Engineer: The target is Zona occludens toxin N-terminal domain-containing protein.

Target sequence: MISFYSGTPGSGKSLKMAKEVVMWLKTFKKNVIANVEIDRDYILKGKQGGEFFYLANEEFSPDYFYEYAIKYHDIGKEHQTLIVVDEAQTIFSPSAVKLFSQKEPRYRQNWLDFFTQHRHLGFDIILISQFDRLIDPQVRCLFEYNFVHRKANNFGLLGQIFTLMHISLFVQIQKWYGMNEVCSKTFYTYSKKYAKIYNSYAFREKVIEILTQKYGSKKMEELMGFKNAKKVS

Starting binder: VPEENARAFAKLMVERAPQLSNARILQFITAVEESDDPAFTPRAKRKFARQFREVLENQRAGRPPDPRREENFASALRDVQ

Predicted structure:
């Protein structure tokens, strides 16, 4: 199954991603491959569970997952390993596909072939981005569900109650992607347990890296010097 | 509201209620009783208003919180769509 998680920063989509990773590692005792760091030892607390494999964006390829499935899967059996791709537009946006196709002419087609066969290879896949339109149109056609994440504190009386109590309220809206039909709505709150699972400093460092590529190290030092001159790398 | 969510939300409400001023609790009671939100049935409104009134009365009197307040809030939440 290919699921898309959408939502703006602060929408609670990372909390739902973290809950899914916990379910796969702890409850299903199955492996997770992701481009985000998580604390497996914190999740399992010394109990048996699935393994967690961190891959940087540059390491994501169809060939990696084919080799993984040959080594570790019973080919033809579904639901064996979860793949999580945060900021999926970095790999699968139209501009990313165009860029990577300059060095690998079949880049899009190689990924589409993998996604088409993902069930028989034994993978479940979560792609995460702010908006589905950031993803290449041909890749989007392969989504089964779009899970929309929103802060819901302005949603009716329940949202008003939670706002006045200083409790963040979120909603996950499951839409059948092909039909844009709402399948379900699930309300949830901030959870410190799930928030601790993913490393917010890794996202900060990734953003700084992107800005440094855009502006260069010298200009980044100057701009950051107004706030943190003593901590410039 | 599904049972798992109702229990989680009730736990948070119980945790945060002691931090509310008496004036804020009265605002909650008024907002609940005057709301036209279709997600809140008349039964859900009565349960919430009763629970907020109990919190207010116990805080004014210096009495300990009702030990059943978490379940009572969860019951009210289960009646919300």
């Amino acid at each position: 199954m290919i699921s898309f998680y959408s939502g703006t920063p602060g929408s609670g989509k990372s909390l739902k991603m973290a809950k899914e990773v916990v379910m796969w590692l702890k409850t299903f005792k199955k492996n997770v491959i992701a481009n985000v760091e998580i604390d497996r030892d914190y999740i399992l607390k010394g109990k048996q569970g699935g393994e967690f494999f961190y891959l940087a964006n540059e390491e994501f390829s169809p060939d990696y997952f084919y080799e993984y499935a040959i080594k570790y899967h019973d080919i033809g059996k579904e639901h064996q390993t979860l793949i999580v791709v945060d900021e999926a537009q970095t790999i699968f946006s139209p501009s990313a596909v165009k860029l990577f196709s300059q060095k690998e002419p079949r880049y899009r087609q190689n990924w589409l072939d993998f996604f088409t066969q993902h069930r028989h290879l034994g993978f479940d896949i979560i792609l995460i981005s702010q908006f589905d339109r950031l993803i290449d149109p041909q890749v989007r056609c392969l989504f089964e569900y779009n899970f929309v994440h929103r802060k819901a504190n302005n949603f009716g009386l329940l949202g008003q109650i939670f706002t006045l109590m200083h409790i963040s309220l979120f909603v996950q809206i499951q839409k059948w992607y092909g039909m844009n039909e709402v399948c379900s709505k699930t309300f949830y709150t901030y959870s410190k347990k799930y928030a601790k699972i993913y490393n917010s400093y890794a996202f900060r460092e990734k953003v700084i890296e992107i800005l440094t590529q855009k502006y260069g190290s010298k200009k980044m030092e100057e701009l950051m010097g107004f706030k943190n001159a003593k901590k410039v790398s | 509201v599904p049972e798992e969510n109702a229990r989680a939300f009730a736990k948070l409400m119980v945790e945060r209620a002691p931090q509310l001023s008496n004036a804020r609790i009265l605002q909650f009671i008024t907002a609940v009783e005057e709301s036209d939100d279709p997600a809140f049935t008349p039964r859900a409104k009565r349960k919430f208003a009763r629970q907020f009134r109990e919190v207010l009365e116990n805080q004014r009197a210096g009495r300990p919180p009702d030990p059943r307040r978490e379940e009572n809030f969860a019951s009210a939440l289960r009646d919300v769509q």

Analyst: Every structure and binding outcome discussed here is a computational prediction, not a measurement.

Engineer: Hypothetically, would F9L make this binder worse at binding the target or better?

Analyst: Neither, by the prediction, so the starting binder remains the template for further mutations. Phe9, in the binder's first helix, rests against the target's Phe162, Leu169, Phe187, Tyr188 and Thr189. The variant docks differently, with Leu9 against target Leu164, so this compares two poses as well as two side chains.

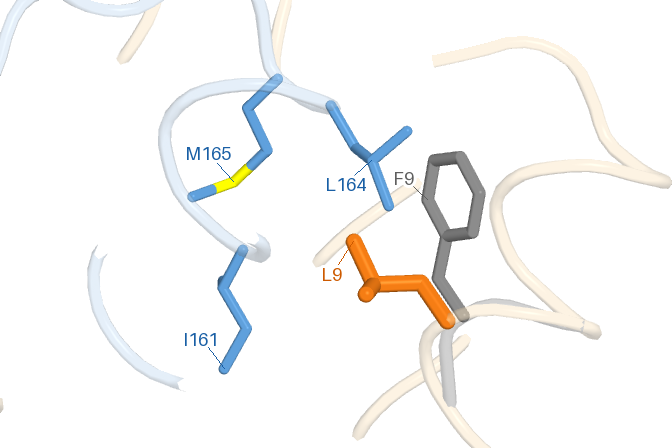
F9L near target Ile161, Leu164 and Met165, with the old binder laid onto the new pose (old side chain gray, new one orange, target residues blue). In every panel, a dashed line is a polar contact in that particular model; the text follows the consensus of the predictions, so the two can differ.

Engineer: Do L12Y and R24L together reduce how well the binder holds on?

Analyst: Yes, the predicted hold is reduced, and both are dropped. In the template, first-helix Leu12 touches target Ile167 and Thr189, while second-helix Arg24 lies against target Leu164 and hydrogen-bonds to its backbone. A leucine side chain cannot make that bond, and tyrosine may be too bulky, but the variant has no reliable pose and the two effects cannot be separated.

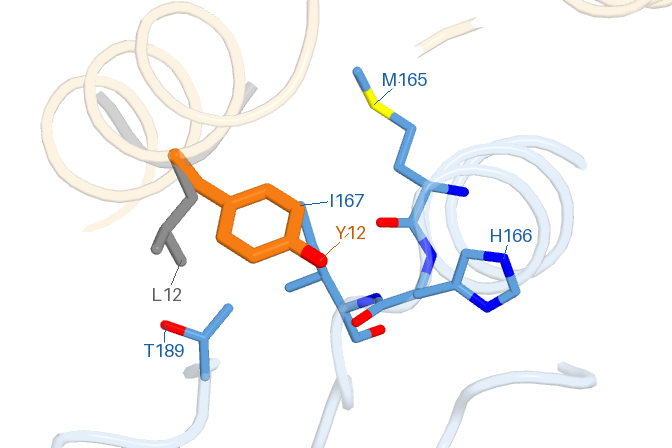
L12Y laid onto the template's pose, near target Met165, His166, Ile167 and Thr189.

Engineer: Would R24S tighten or loosen the grip on the target?

Analyst: Loosen it, according to the prediction, so Arg24 stays. No dependable pose emerges. Serine can form hydrogen bonds, but is probably too short to reach the backbone of target Leu164 or to lie along that residue as arginine does.

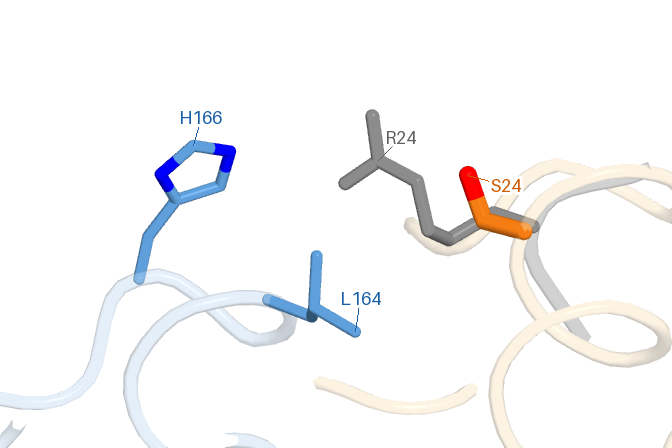
R24S laid onto the template's pose, near target Leu164 and His166.

Engineer: Does F28I reduce the binder's affinity?

Analyst: No, it raises the predicted affinity, and this variant becomes the template. Phe28, in the second helix, contacts target Ile161, Leu164 and Met165, and Ile28 keeps the first two. Elsewhere, binder Val32 and Phe52 now reach target Ile161, and binder Arg24 gains a hydrogen bond to target His166. The smaller hydrophobic side chain may let its neighbours settle closer.

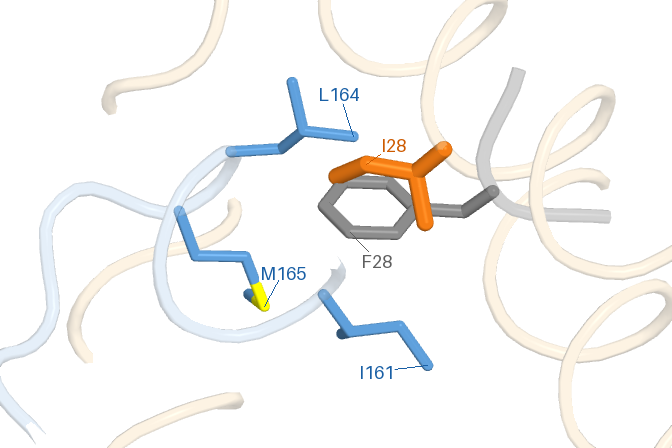
F28I with target Ile161, Leu164 and Met165.

Engineer: Would M13Q with A31I make binding worse or better?

Analyst: Far worse, as modelled, and neither is kept. First-helix Met13 nestles against target Phe162 and Met165, whereas second-helix Ala31 only grazes target Leu157, Gln160 and Leu164. Glutamine may be too polar for that oily patch, or isoleucine may crowd the interface. The variant cannot be placed with confidence, and either mutation could be responsible.

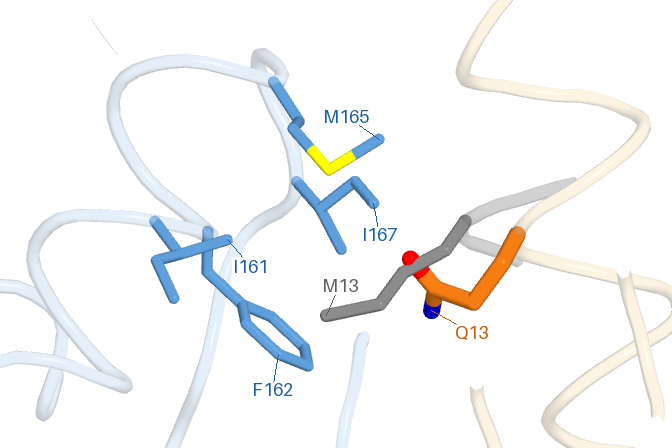
M13Q laid onto the template's pose, near target Ile161, Phe162, Met165 and Ile167.

Engineer: Does F40L weaken the binder's hold?

Analyst: No, the predicted hold is about the same, and the template keeps Phe40. This loop residue covers target Leu157, Leu158 and Ile161. Leu40 retains only Leu157, yet a fairly large hydrophobic side chain seems to suffice without the ring.

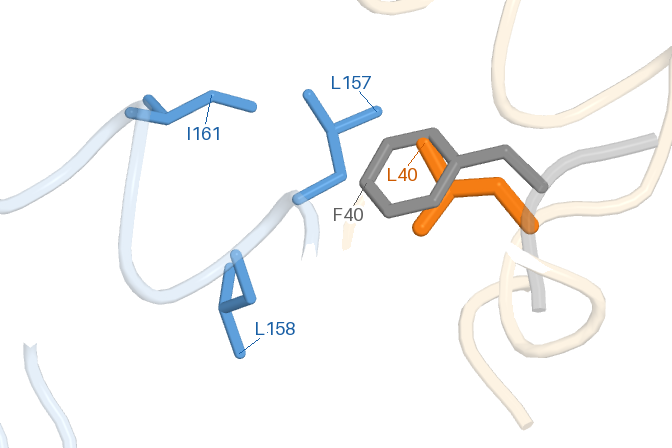
F40L with target Leu157, Leu158 and Ile161.

Engineer: Would R24F tighten or loosen the grip?

Analyst: It is expected to loosen it, so the template stands. Arg24 hydrogen-bonds to both His166 and the Leu164 backbone on the target. Phenylalanine offers bulk but can make neither bond, which suggests that size alone is insufficient, although there is no trustworthy pose to confirm it.

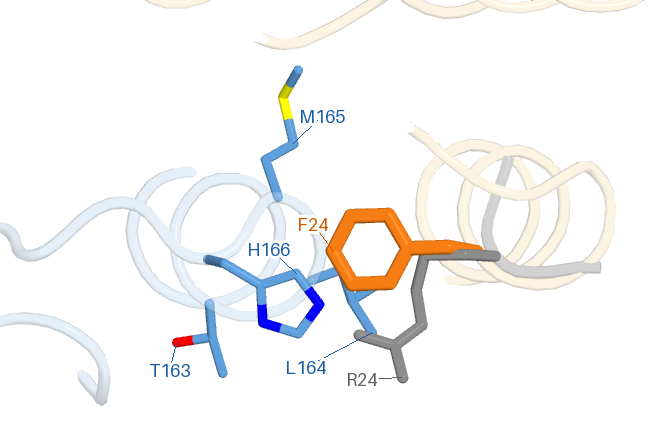
R24F laid onto the template's pose, near target Thr163, Leu164, Met165 and His166.

Engineer: With Ile28 in place, does R24S reduce affinity?

Analyst: Yes, it greatly reduces the computed affinity and is again discarded, with no reliable pose. The drop is larger than before, perhaps because Arg24 now has more to lose: its bond to target His166 as well as its contacts with target Leu164.

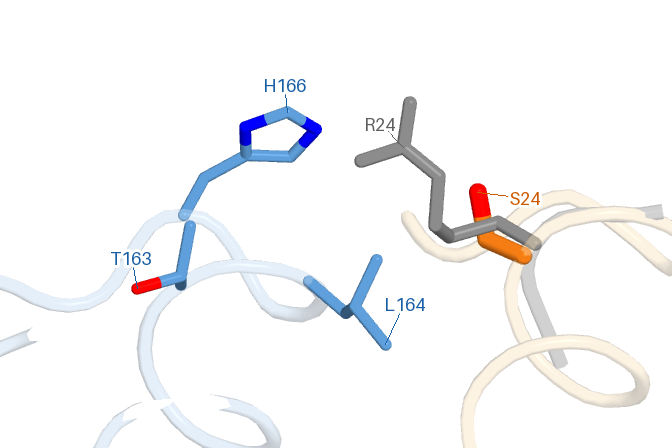
R24S laid onto the template's pose, near target Thr163, Leu164 and His166.

Engineer: Hypothetically, would F40S make binding worse or better?

Analyst: Far worse in the prediction, so Phe40 stays. The variant finds no convincing placement. Small, polar serine presumably cannot replace the ring's cover over target Leu157, Leu158 and Ile161, a hydrophobic patch that leucine still partly reaches.

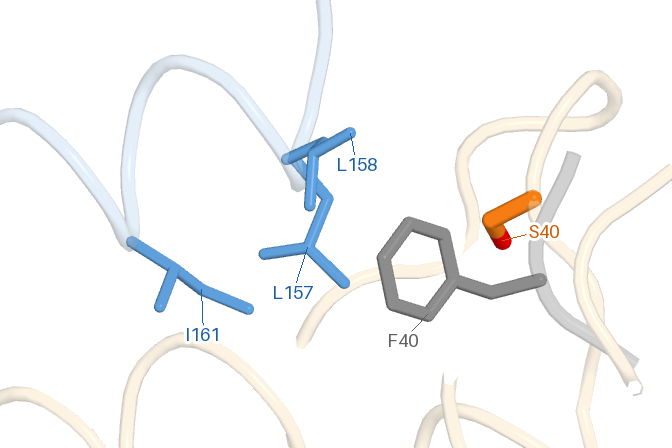
F40S laid onto the template's pose, near target Leu157, Leu158 and Ile161.

Engineer: Do A17G and R24K together reduce the hold?

Analyst: No, the modelled hold is essentially unaffected, and neither is carried forward. The pose differs, however. Binder position 17, in the first helix, trades a faint contact with target Met165 for one with Leu157. Lys24 merely brushes target Phe187, in place of arginine's bonds to Leu164 and His166. Lysine keeps the positive charge, but this does not show that it can do arginine's job.

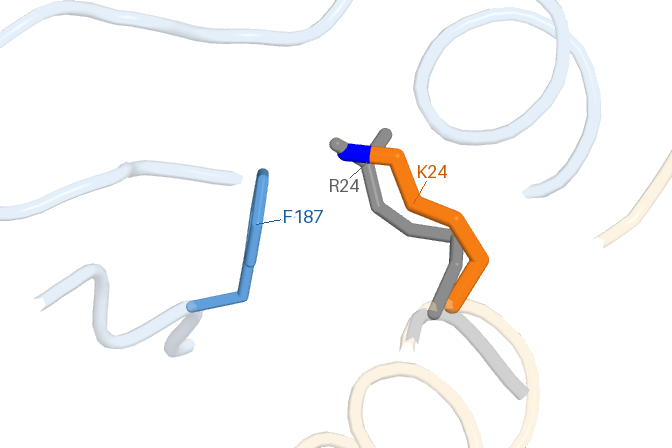
R24K near target Phe187, with the old binder laid onto the new pose.

Engineer: On the Ile28 template, would F9L tighten or loosen the grip?

Analyst: Tighten it, by the prediction, and Leu9 joins the template. Here Phe9 contacts target Phe162, Leu169 and Phe187. Leucine keeps the first two, while binder Val1 picks up Phe187 and binder Asn5 gains target Thr186. A smaller side chain may let the start of the helix approach the target strand. The same mutation makes little difference in the starting binder, so its value depends on context.

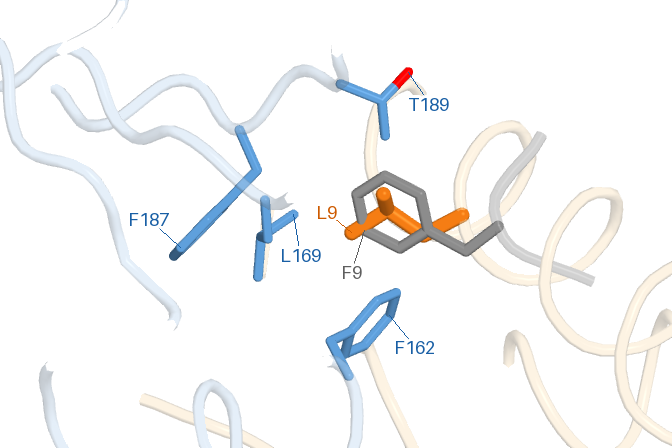
F9L with target Phe162, Leu169, Phe187 and Thr189.

Engineer: Does L12H reduce the binder's affinity?

Analyst: No, it leaves predicted affinity about as it is, and the template is unchanged. Leu12 touches target Ile167 and Thr189, while His12 keeps only Thr189 and adds a hydrogen bond to it. Binder Leu9 swaps target Leu169 for Tyr188, and the contacts just gained by binder Val1 and Asn5 disappear. Gains and losses plausibly cancel.

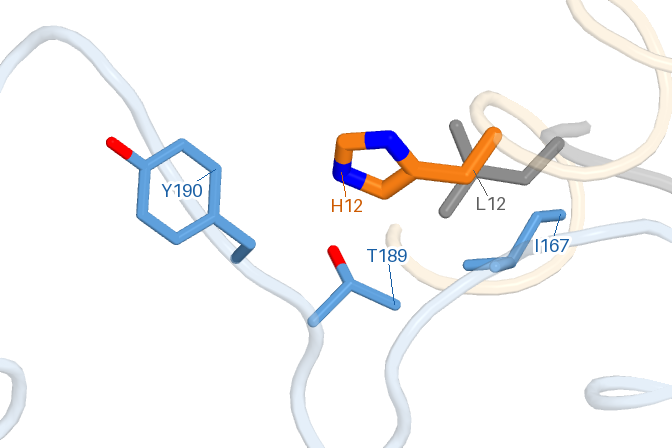
L12H with target Ile167, Thr189 and Tyr190.

Engineer: Would F40V make this binder worse or better?

Analyst: Far worse in predicted binding, so it is set aside. The pose shifts, and Val40 makes no consistent contact, whereas Phe40 spans target Leu157, Leu158 and Ile161. Valine is hydrophobic but shorter than leucine, so this loop position appears to need reach as well.

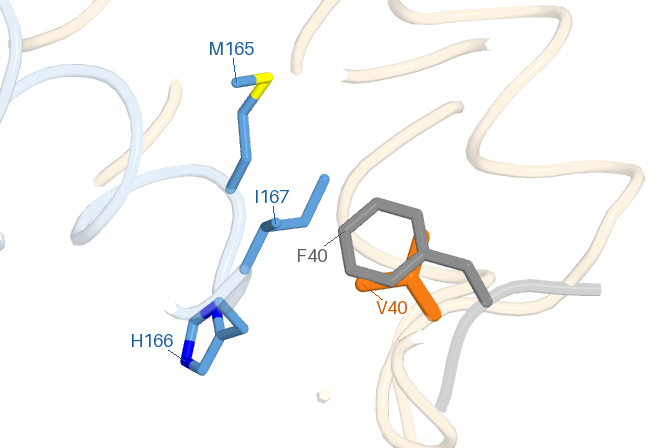
F40V with target Met165, His166 and Ile167, the old binder laid onto the new pose.

Engineer: Does R16I reduce how well the binder holds on?

Analyst: No, the expected hold barely changes, and Arg16 stays. From the first helix, both side chains lie against target Met165 and Ile167. Isoleucine gives up a hydrogen bond to the Met165 backbone, and binder Arg24 loses its bond to target His166. Nonpolar contact may therefore be what counts at position 16, and the His166 bond seems dispensable here.

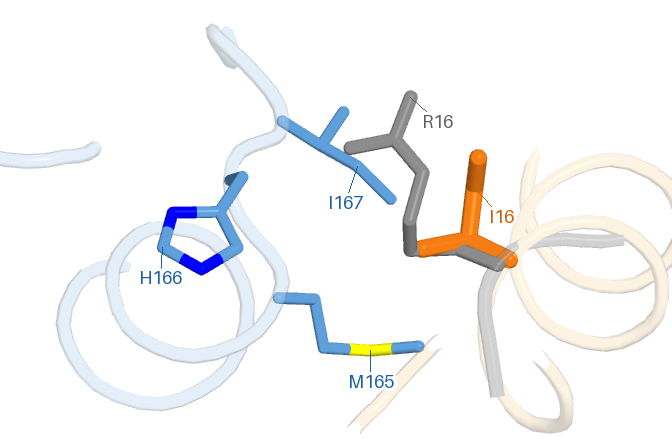
R16I with target Met165, His166 and Ile167.

Engineer: Would N5D with L12A tighten or loosen the grip?

Analyst: Tighten it, as computed, and both enter the template. In the first helix, Asp5 does what Asn5 does, touching target Thr186 and Phe187 and hydrogen-bonding to the Phe187 backbone. Ala12 only skims target Ile167 and Thr189, where leucine makes fuller contact, and binder Leu9 gains target Tyr188. The helix may sit more comfortably, but the contacts do not clearly explain the gain, and neither mutation can be credited alone.

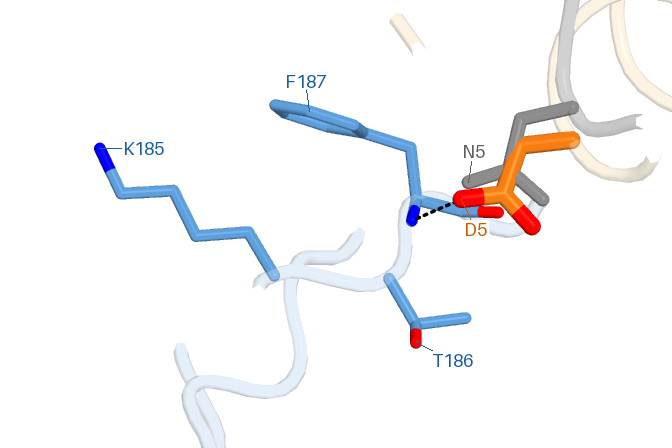
N5D with target Lys185, Thr186 and Phe187.

Engineer: Do E4K and D5S together reduce affinity?

Analyst: No, predicted affinity stays about level, and neither is adopted. Binder Glu4 has no stable target contact, while Lys4 brings a positive charge near the target's Lys19, which could repel it. Ser5 loses target Thr186 but still touches Phe187 and bonds to its backbone, suggesting that a negative charge is not essential at position 5.

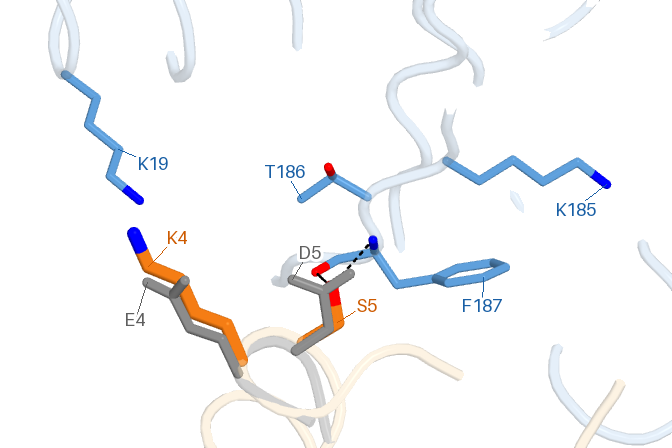
D5S and E4K with target Lys19, Lys185, Thr186 and Phe187.

Engineer: Which design ranks best overall?

Analyst: The one carrying N5D, F9L, L12A and F28I. It is predicted to bind far better than the starting binder, with a confidently modelled interface.

Its sequence: VPEEDARALAKAMVERAPQLSNARILQIITAVEESDDPAFTPRAKRKFARQFREVLENQRAGRPPDPRREENFASALRDVQ

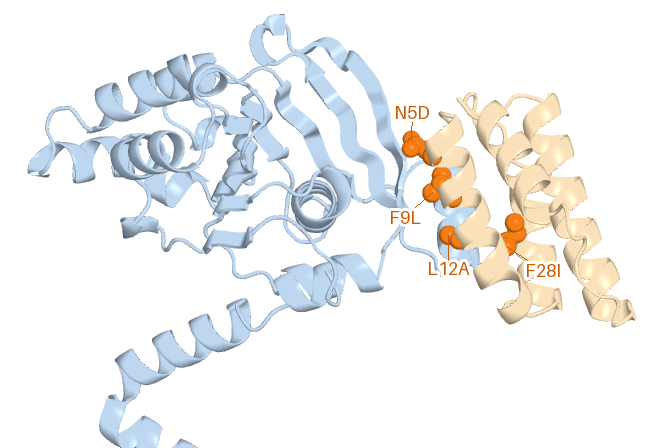
The whole final complex, with the target pale blue, the binder pale orange and side chains that differ from the start as orange spheres.

Engineer: What does this target want from a binder?

Analyst: The predictions favor hydrophobic cover over the target's helical Leu157, Leu158, Ile161, Phe162, Leu164 and Met165, supplied by binder Met13, Leu20, Ile28, Val32, Phe40 and Phe52. Binder Leu9 extends that cover onto the target's strands. Size needs matching to each site: isoleucine is preferred to phenylalanine at 28, and with that in place so is leucine at 9, while 40 needs the reach of phenylalanine or leucine.

Around this core, they favor polar binder side chains that bond to the target's backbone: Arg24 to Leu164, Asp37 to Leu157, and a small residue such as Asp5 to Phe187. Binder positions 12 and 16 are more forgiving, accepting alanine or histidine at the former and isoleucine at the latter. The predictions argue against serine or valine at 40, serine or phenylalanine at 24, and the pairs L12Y with R24L and M13Q with A31I.